Engineer: Much of this site is loop, so a binder has to satisfy exposed polar backbone while also fitting against aromatic and other nonpolar side chains. The target is an antitoxin SocA-like Panacea domain-containing protein.

Target sequence: MTVFDTAKYILEKKGCLSTMKLQKLCYYAQAWSLVWDDAPLFDDDFEAWANGPVCPTLFRATQGNYSVTAKDEKGDSSNLSANQKDTIDTVLAHYGDKNAQWLSQLTHMEDPWNNARKGIPAGVGCNRIITKESMAEYYGGL

The starting design, a minibinder of 63 residues: GYANITMEELIKMLPGMEKSEVGRQALKLLYNLKTKLTDEQFLAKAEEVKETYAEYVKDFGPA

Predicted structure:
């Protein structure tokens, strides 16, 4: 399974989203899948970019677009189990109405993004991986 | 109100966004909402778009 399956499902549920917001929702979906289901939704990594976590695989697929819809996304939501969809639905209930900046600011207050950026000045570009282990540890201890 | 705002007036509200393809997409999205939102909702959406675009440029660069 890839990040595209999760992104497709999120877009089917939310409609049009900015690419910045889509990135953050995929991040939290993965984070809570690691905690609640003890498994990732996908193997694609997030990196600790200046405005929060970004999945480069998803970035490259949406590059040049301010916003996307489910029609634009190449994933297949039927690849997700009912349990995985339930996890994503719960994440959307909690985070789905927050704007991209709110979600970005939230990630800046959390250990996985901050620890990956240790030693990098605010606003400076960074492509260090936010490990699944750090996500599971932090969000599991909330 | 904002229901009759022109694209030129919208660009003046959000200067600089017209200079990139992604910024023009964002302006068009907002422009297409002008008759679908109250003035208060439109202003809130404009601020959201401004902030989201600023973060987009910082992370992804202008398109």

How do they meet?

Analyst: All structures and effects here are computed predictions, with no experimental confirmation. The binder's second helix lies against target Gly64 and Tyr66, while its third runs past target Met20, Trp49, Asn51 and Gln101. Each variant is compared with the parent sequence, meaning the best design so far.

Engineer: What happens on mutating binder glutamine 25 to leucine, in the second helix?

Analyst: Predicted binding is weaker. Gln25 hydrogen-bonds to the backbone of target Gly64 and Tyr66, which leucine's side chain cannot do. That is the likely cause, though the variant has no reliable pose to inspect.

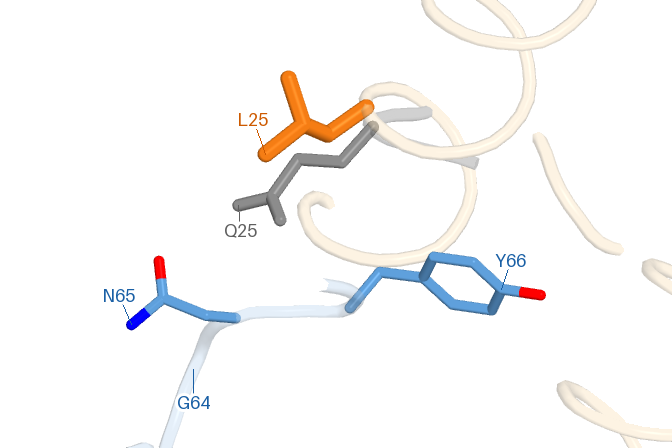
Glutamine 25 to leucine, overlaid on the parent pose, with the old side chain gray, the new one orange, and target Gly64, Asn65 and Tyr66 blue. Throughout, dashed lines are the polar contacts of just the one model drawn; the text counts only contacts that most of the models share.

Engineer: And tyrosine 56 to phenylalanine, in the third helix?

Analyst: This variant is predicted to bind more weakly, and its placement is uncertain. Binder Tyr56 rests on target Met20 and hydrogen-bonds to the backbone of target Gly64. Phenylalanine keeps the ring but lacks the hydroxyl, suggesting that this bond matters.

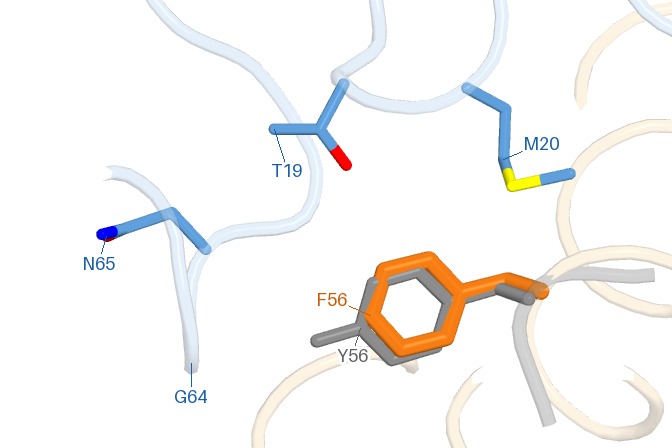
Tyrosine 56 to phenylalanine, with target Met20, Gly64 and Asn65.

Engineer: What about phenylalanine 60 to isoleucine, a turn further along?

Analyst: Predicted binding is reduced. Binder Phe60 sits among target Met20, Trp49, Val54 and Phe59. No dependable pose emerges with isoleucine, whose smaller, branched side chain probably covers this hydrophobic patch less well than a flat ring.

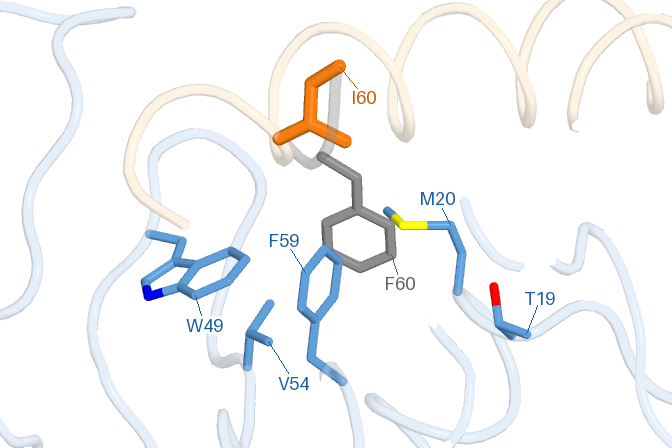
Phenylalanine 60 to isoleucine, with target Met20, Trp49, Val54 and Phe59.

Engineer: How does alanine 26 to phenylalanine fare, in the second helix?

Analyst: It is expected to be a weaker binder. The methyl group of binder Ala26 lies against target Tyr66, and a ring may not fit there. Crowding is only an inference, since the variant cannot be placed with confidence.

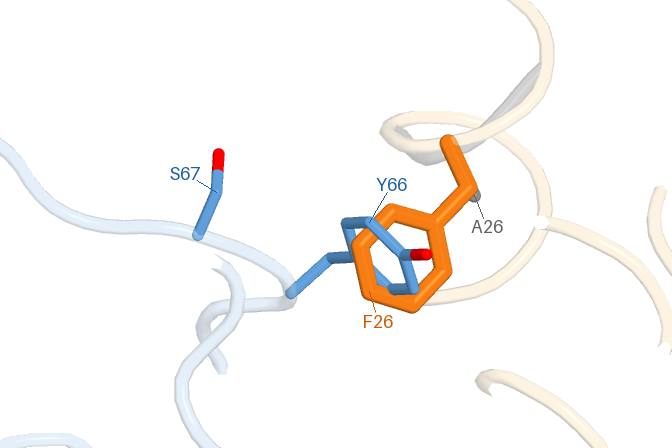
Alanine 26 to phenylalanine, overlaid on the parent pose, with target Tyr66 and Ser67.

Engineer: What does glutamate 55 to aspartate do, in the third helix?

Analyst: Predicted binding is stronger, and this becomes the parent sequence. Either residue touches target Asn51 and hydrogen-bonds to it through the binder backbone. Aspartate gives up the contact with target Gln101, while binder Leu29 now reaches target Tyr66. The shorter side chain may let the helices settle more favorably.

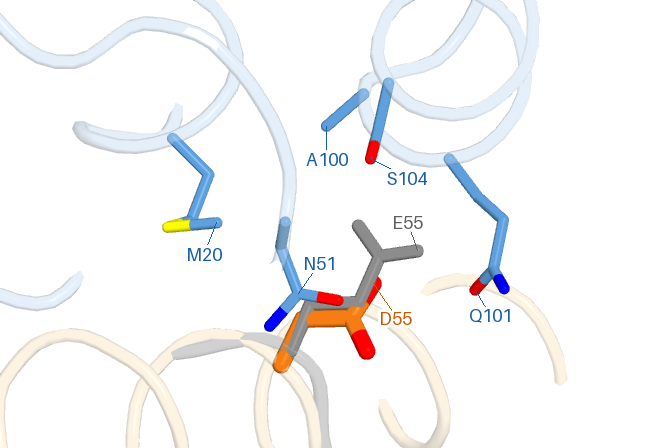
Glutamate 55 to aspartate, with target Met20, Asn51 and Gln101.

Engineer: And valine 49 to isoleucine, in the same helix?

Analyst: Predicted binding is essentially unchanged, so valine stays. Binder Val49 only grazes target Tyr66. The larger isoleucine packs against it, but binder Leu29 loses its contact with that same tyrosine, so the gain and loss may cancel.

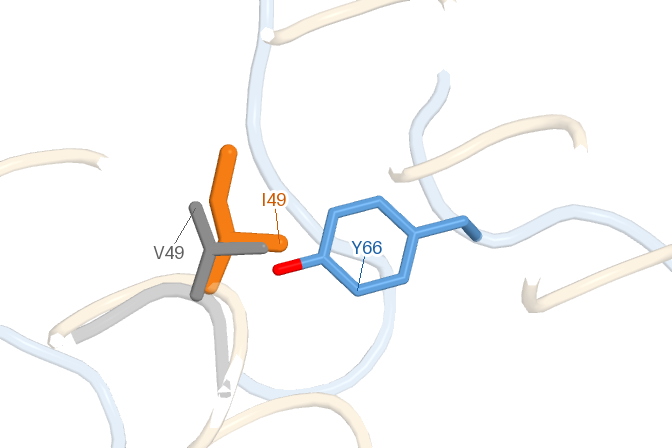
Valine 49 to isoleucine, with target Tyr66.

Engineer: Suppose glutamine 25 to histidine comes with alanine 63 to serine, at the binder's tail?

Analyst: Predicted binding is much weaker, with no trustworthy pose. Histidine may be unable to reproduce glutamine's hydrogen bonds to the backbone of target Gly64 and Tyr66. Binder Ala63 merely brushes target Gly64, making position 25 the likelier cause, but the pair does not separate the effects.

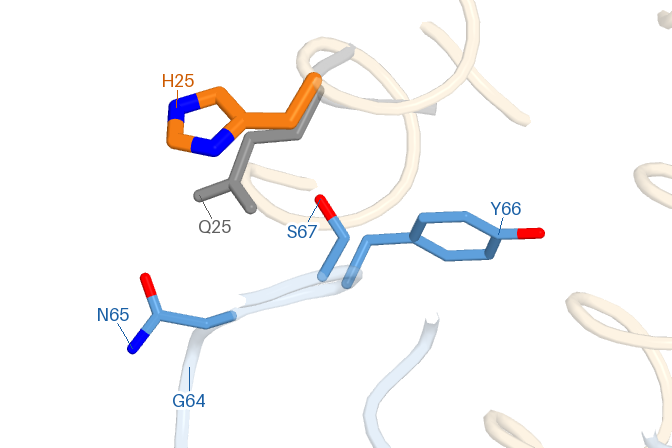
Glutamine 25 to histidine, overlaid on the parent pose, with target Gly64, Asn65 and Tyr66.

Engineer: What about glutamate 51 to glutamine with lysine 58 to glutamine, both in the third helix?

Analyst: The pair is predicted to bind far more tightly, and both mutations enter the parent sequence. Binder residue 51 touches target Gln101 before and after. Binder Lys58 only skims target Ala50, Asn51 and Gly123, whereas Gln58 hydrogen-bonds to that asparagine and to the Gly123 backbone. An amide can both donate and accept, which plausibly suits these loops, though removing the charge at binder position 51 may also contribute.

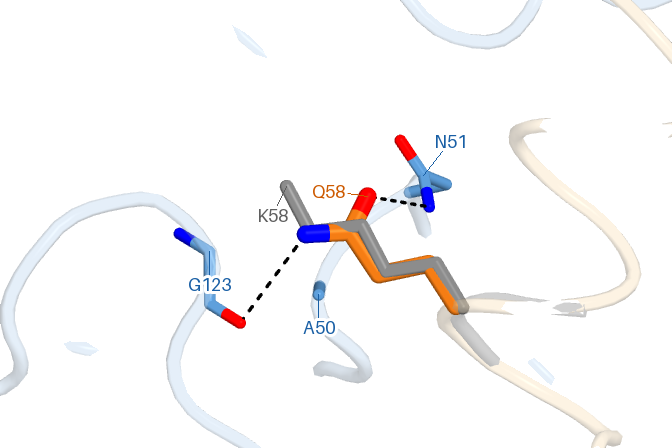
Lysine 58 to glutamine, with target Ala50, Asn51 and Gly123.

Engineer: At those same positions, what follows from glutamine 51 to lysine and glutamine 58 to glutamate?

Analyst: Predicted binding is reduced, so both glutamines stay. Binder Lys51 still touches target Gln101. Binder Glu58 keeps the hydrogen bond to target Asn51 but loses the one to the Gly123 backbone, perhaps because a carboxylate cannot donate. Either new charge could also play a part.

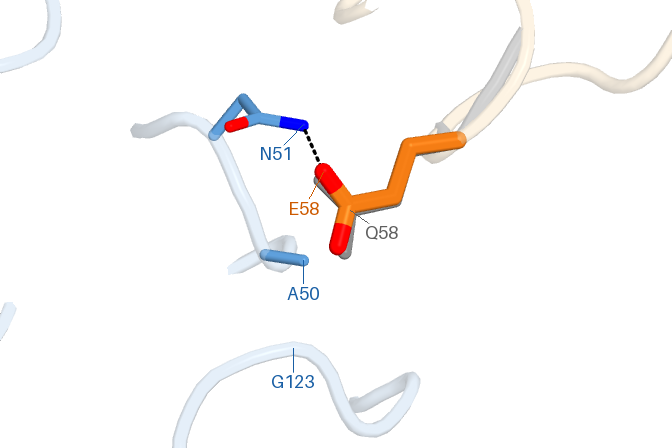
Glutamine 58 to glutamate, with target Ala50, Asn51 and Gly123.

Engineer: And glutamate 48 to alanine with aspartate 59 to methionine, also in the third helix?

Analyst: This is expected to be a much weaker binder. Binder Glu48 rests against target Asn99. Binder Asp59 touches target Trp49 and hydrogen-bonds to the backbone of target Ala50 and Asn51, as well as the asparagine's side chain. Methionine cannot replace that network, but with paired mutations and no reliable pose, the blame cannot be divided.

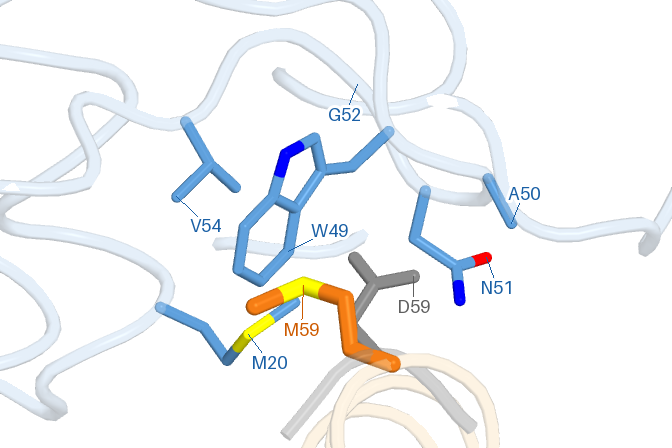
Aspartate 59 to methionine, overlaid on the parent pose, with target Trp49, Ala50 and Asn51.

Engineer: How about aspartate 55 to valine together with phenylalanine 60 to leucine?

Analyst: Predicted binding is greatly reduced, and the arrangement of the complex is uncertain. Valine puts a branched, nonpolar group where aspartate meets target Asn51, and leucine removes the ring from the patch around target Trp49. Either change, or both, could be responsible.

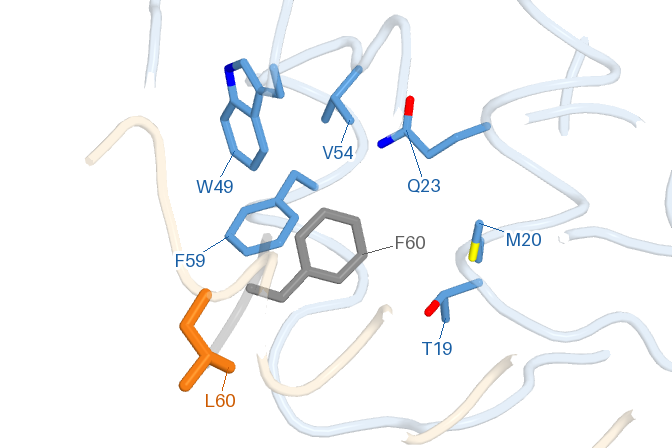
Phenylalanine 60 to leucine, with target Met20, Trp49, Val54 and Phe59.

Engineer: What does alanine 26 to arginine give?

Analyst: It is predicted to bind far more weakly. Alanine's contact with target Tyr66 gives way to no clear pose. Arginine and phenylalanine differ in chemistry but are both large, which points to limited room at binder position 26.

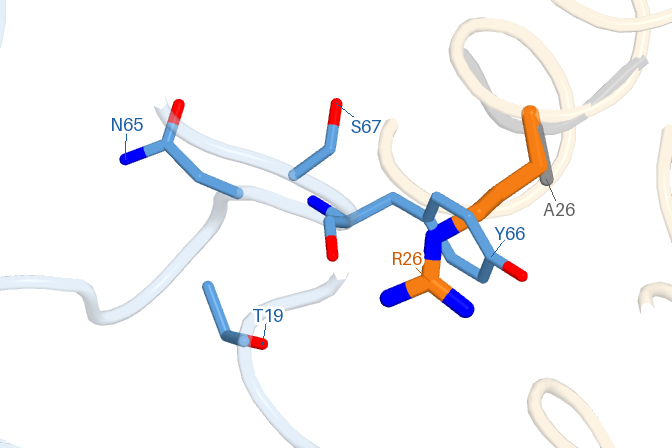
Alanine 26 to arginine, overlaid on the parent pose, with target Asn65, Tyr66 and Ser67.

Engineer: And aspartate 55 to serine?

Analyst: Predicted binding is about the same, and the parent sequence keeps aspartate. Serine still touches target Asn51 and trades the bond from the binder backbone for side-chain hydrogen bonds to target Asn51 and Gln101. Since aspartate outperforms glutamate and serine matches it, shortness seems to matter more here than charge.

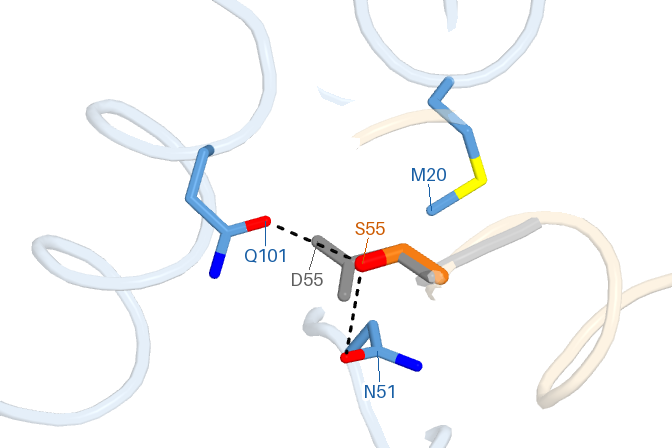
Aspartate 55 to serine, with target Met20, Asn51 and Gln101.

Engineer: What is the effect of aspartate 59 to asparagine?

Analyst: Predicted binding is much weaker. Binder Asn59 still touches target Trp49 and Asn51, adds Met20, and keeps the bond to the Asn51 backbone. However, hydrogen bonds to the target's Ala50 backbone and Asn51 side chain disappear, and binder Phe60 loses contact with target Val54. Asparagine swaps an accepting oxygen for a donor and drops the charge, so this loop appears to need the carboxylate itself.

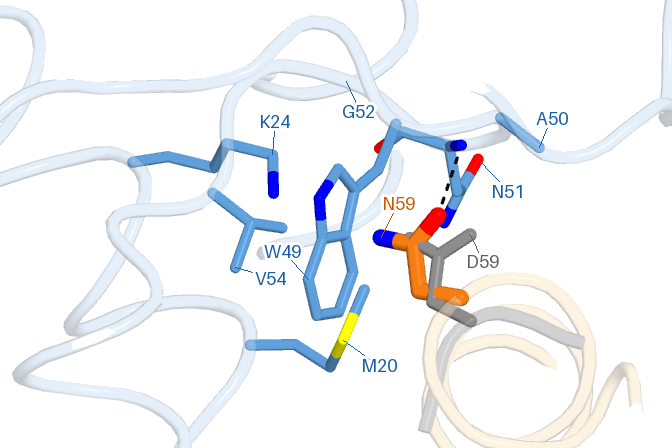
Aspartate 59 to asparagine, with target Met20, Trp49, Ala50, Asn51 and Val54.

Engineer: In the second helix, what if alanine 26 to phenylalanine is paired with leucine 29 to methionine?

Analyst: A far weaker binder is expected, with no well-defined placement. Both original residues lie against target Tyr66. Phenylalanine alone is unfavorable in the starting design, and a flexible methionine nearby evidently does not rescue it, although methionine's own effect is unknown.

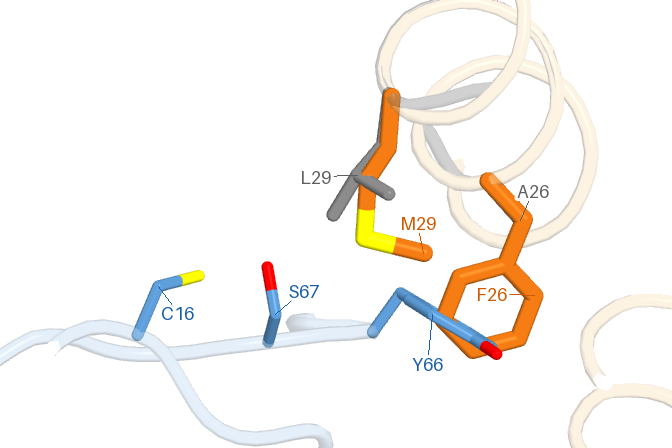
Leucine 29 to methionine and alanine 26 to phenylalanine, overlaid on the parent pose, with target Cys16, Tyr66 and Ser67.

Engineer: And in the third helix, tyrosine 53 to phenylalanine with tyrosine 56 to isoleucine?

Analyst: Predicted binding is sharply reduced, leaving the pose in doubt. Binder Tyr53 has only marginal contact with target Tyr66, while isoleucine at 56 removes both the ring and the hydroxyl that engage target Met20 and Gly64. That seems the larger loss, though this variant does not isolate it.

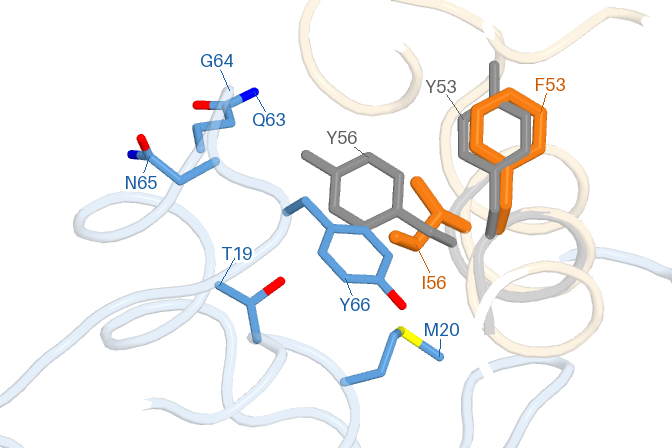
Tyrosine 56 to isoleucine and tyrosine 53 to phenylalanine, overlaid on the parent pose, with target Met20, Gly64 and Tyr66.

Engineer: What about tyrosine 56 to arginine?

Analyst: The variant is predicted to bind much more weakly and cannot be positioned reliably. Arginine can donate hydrogen bonds, but it probably cannot mimic a rigid ring that covers target Met20 while holding a hydroxyl at the Gly64 backbone.

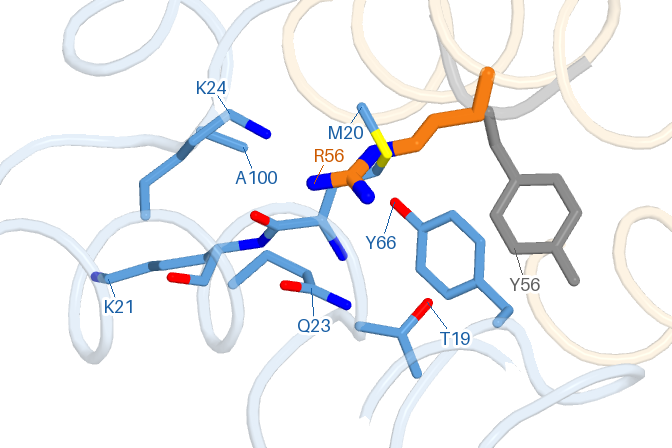
Tyrosine 56 to arginine, overlaid on the parent pose, with target Thr19, Met20 and Tyr66.

Engineer: How does phenylalanine 60 to tyrosine compare?

Analyst: There is no clear change in predicted binding, so phenylalanine stays. Tyrosine meets the same target residues, Met20, Trp49, Val54 and Phe59. Set beside the isoleucine variant, this suggests that the patch favors an aromatic ring and tolerates an added hydroxyl.

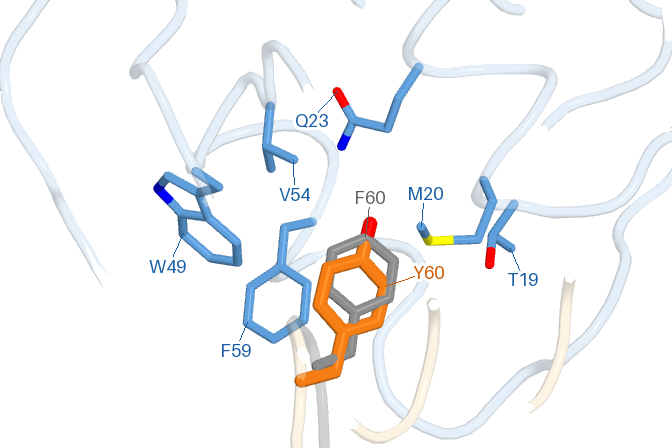
Phenylalanine 60 to tyrosine, with target Met20, Trp49, Val54 and Phe59.

Engineer: And alanine 63 to asparagine, in the binder's tail?

Analyst: Predicted binding is improved, and the mutation joins the parent sequence. Binder Ala63 has no persistent target contact in the parent, and Asn63 only brushes target Gly64. Binder Tyr56, however, gains a hydrogen bond to the backbone of target Asn65. The benefit may be indirect, as the new residue's own contacts do not explain it.

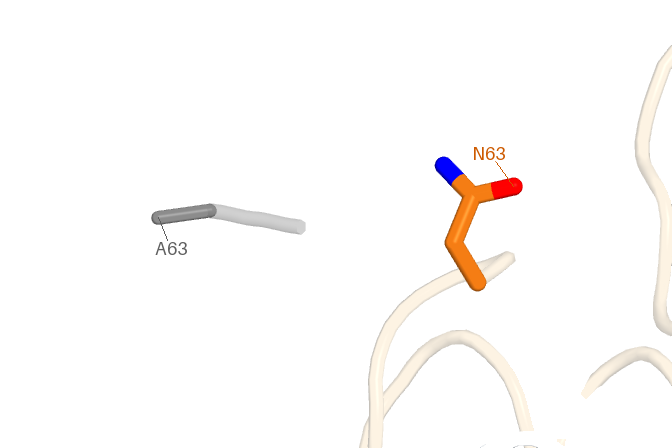
Alanine 63 to asparagine, with the earlier binder overlaid on the new pose.

Engineer: Which design is best overall?

Analyst: It combines glutamate 51 to glutamine, glutamate 55 to aspartate, lysine 58 to glutamine and alanine 63 to asparagine. It is predicted to bind far more tightly than the starting design, with a confidently modelled interface.

Its sequence is: GYANITMEELIKMLPGMEKSEVGRQALKLLYNLKTKLTDEQFLAKAEEVKQTYADYVQDFGPN

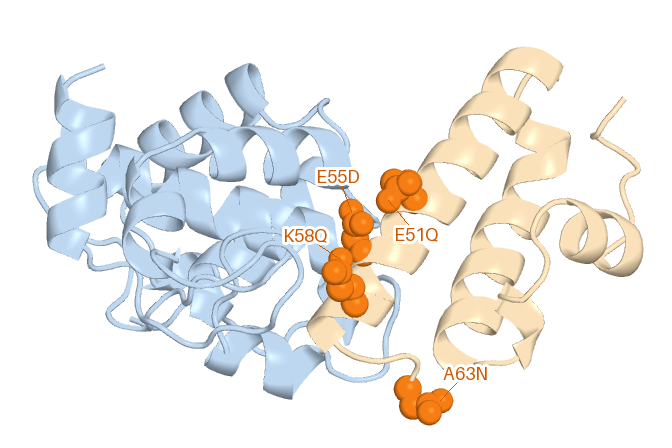
The final complex, with the target pale blue, the binder pale orange and the side chains that differ from the start as orange spheres.

Engineer: So what does this target want from a binder?

Analyst: The predictions favor side chains that hydrogen-bond to the backbone of its loops. Binder Gln25 offers an amide to target Gly64 and Tyr66, binder Tyr56 offers a hydroxyl to target Gly64 and Asn65 while covering Met20, and binder Asp59 offers a carboxylate to target Ala50 and Asn51. They also favor phenylalanine or tyrosine at binder position 60, on the hydrophobic patch, and a small residue at 26, which joins binder Val22 and Thr52 around target Tyr66.

Around that core, they prefer a short polar residue at binder position 55, glutamines at 51 and 58 taken as a pair, and asparagine at 63. They argue against bulk at 26, an aliphatic residue at 60, and giving up the amide at 25. Even close substitutes are disfavored when they remove the hydroxyl at 56 or the carboxylate at 59.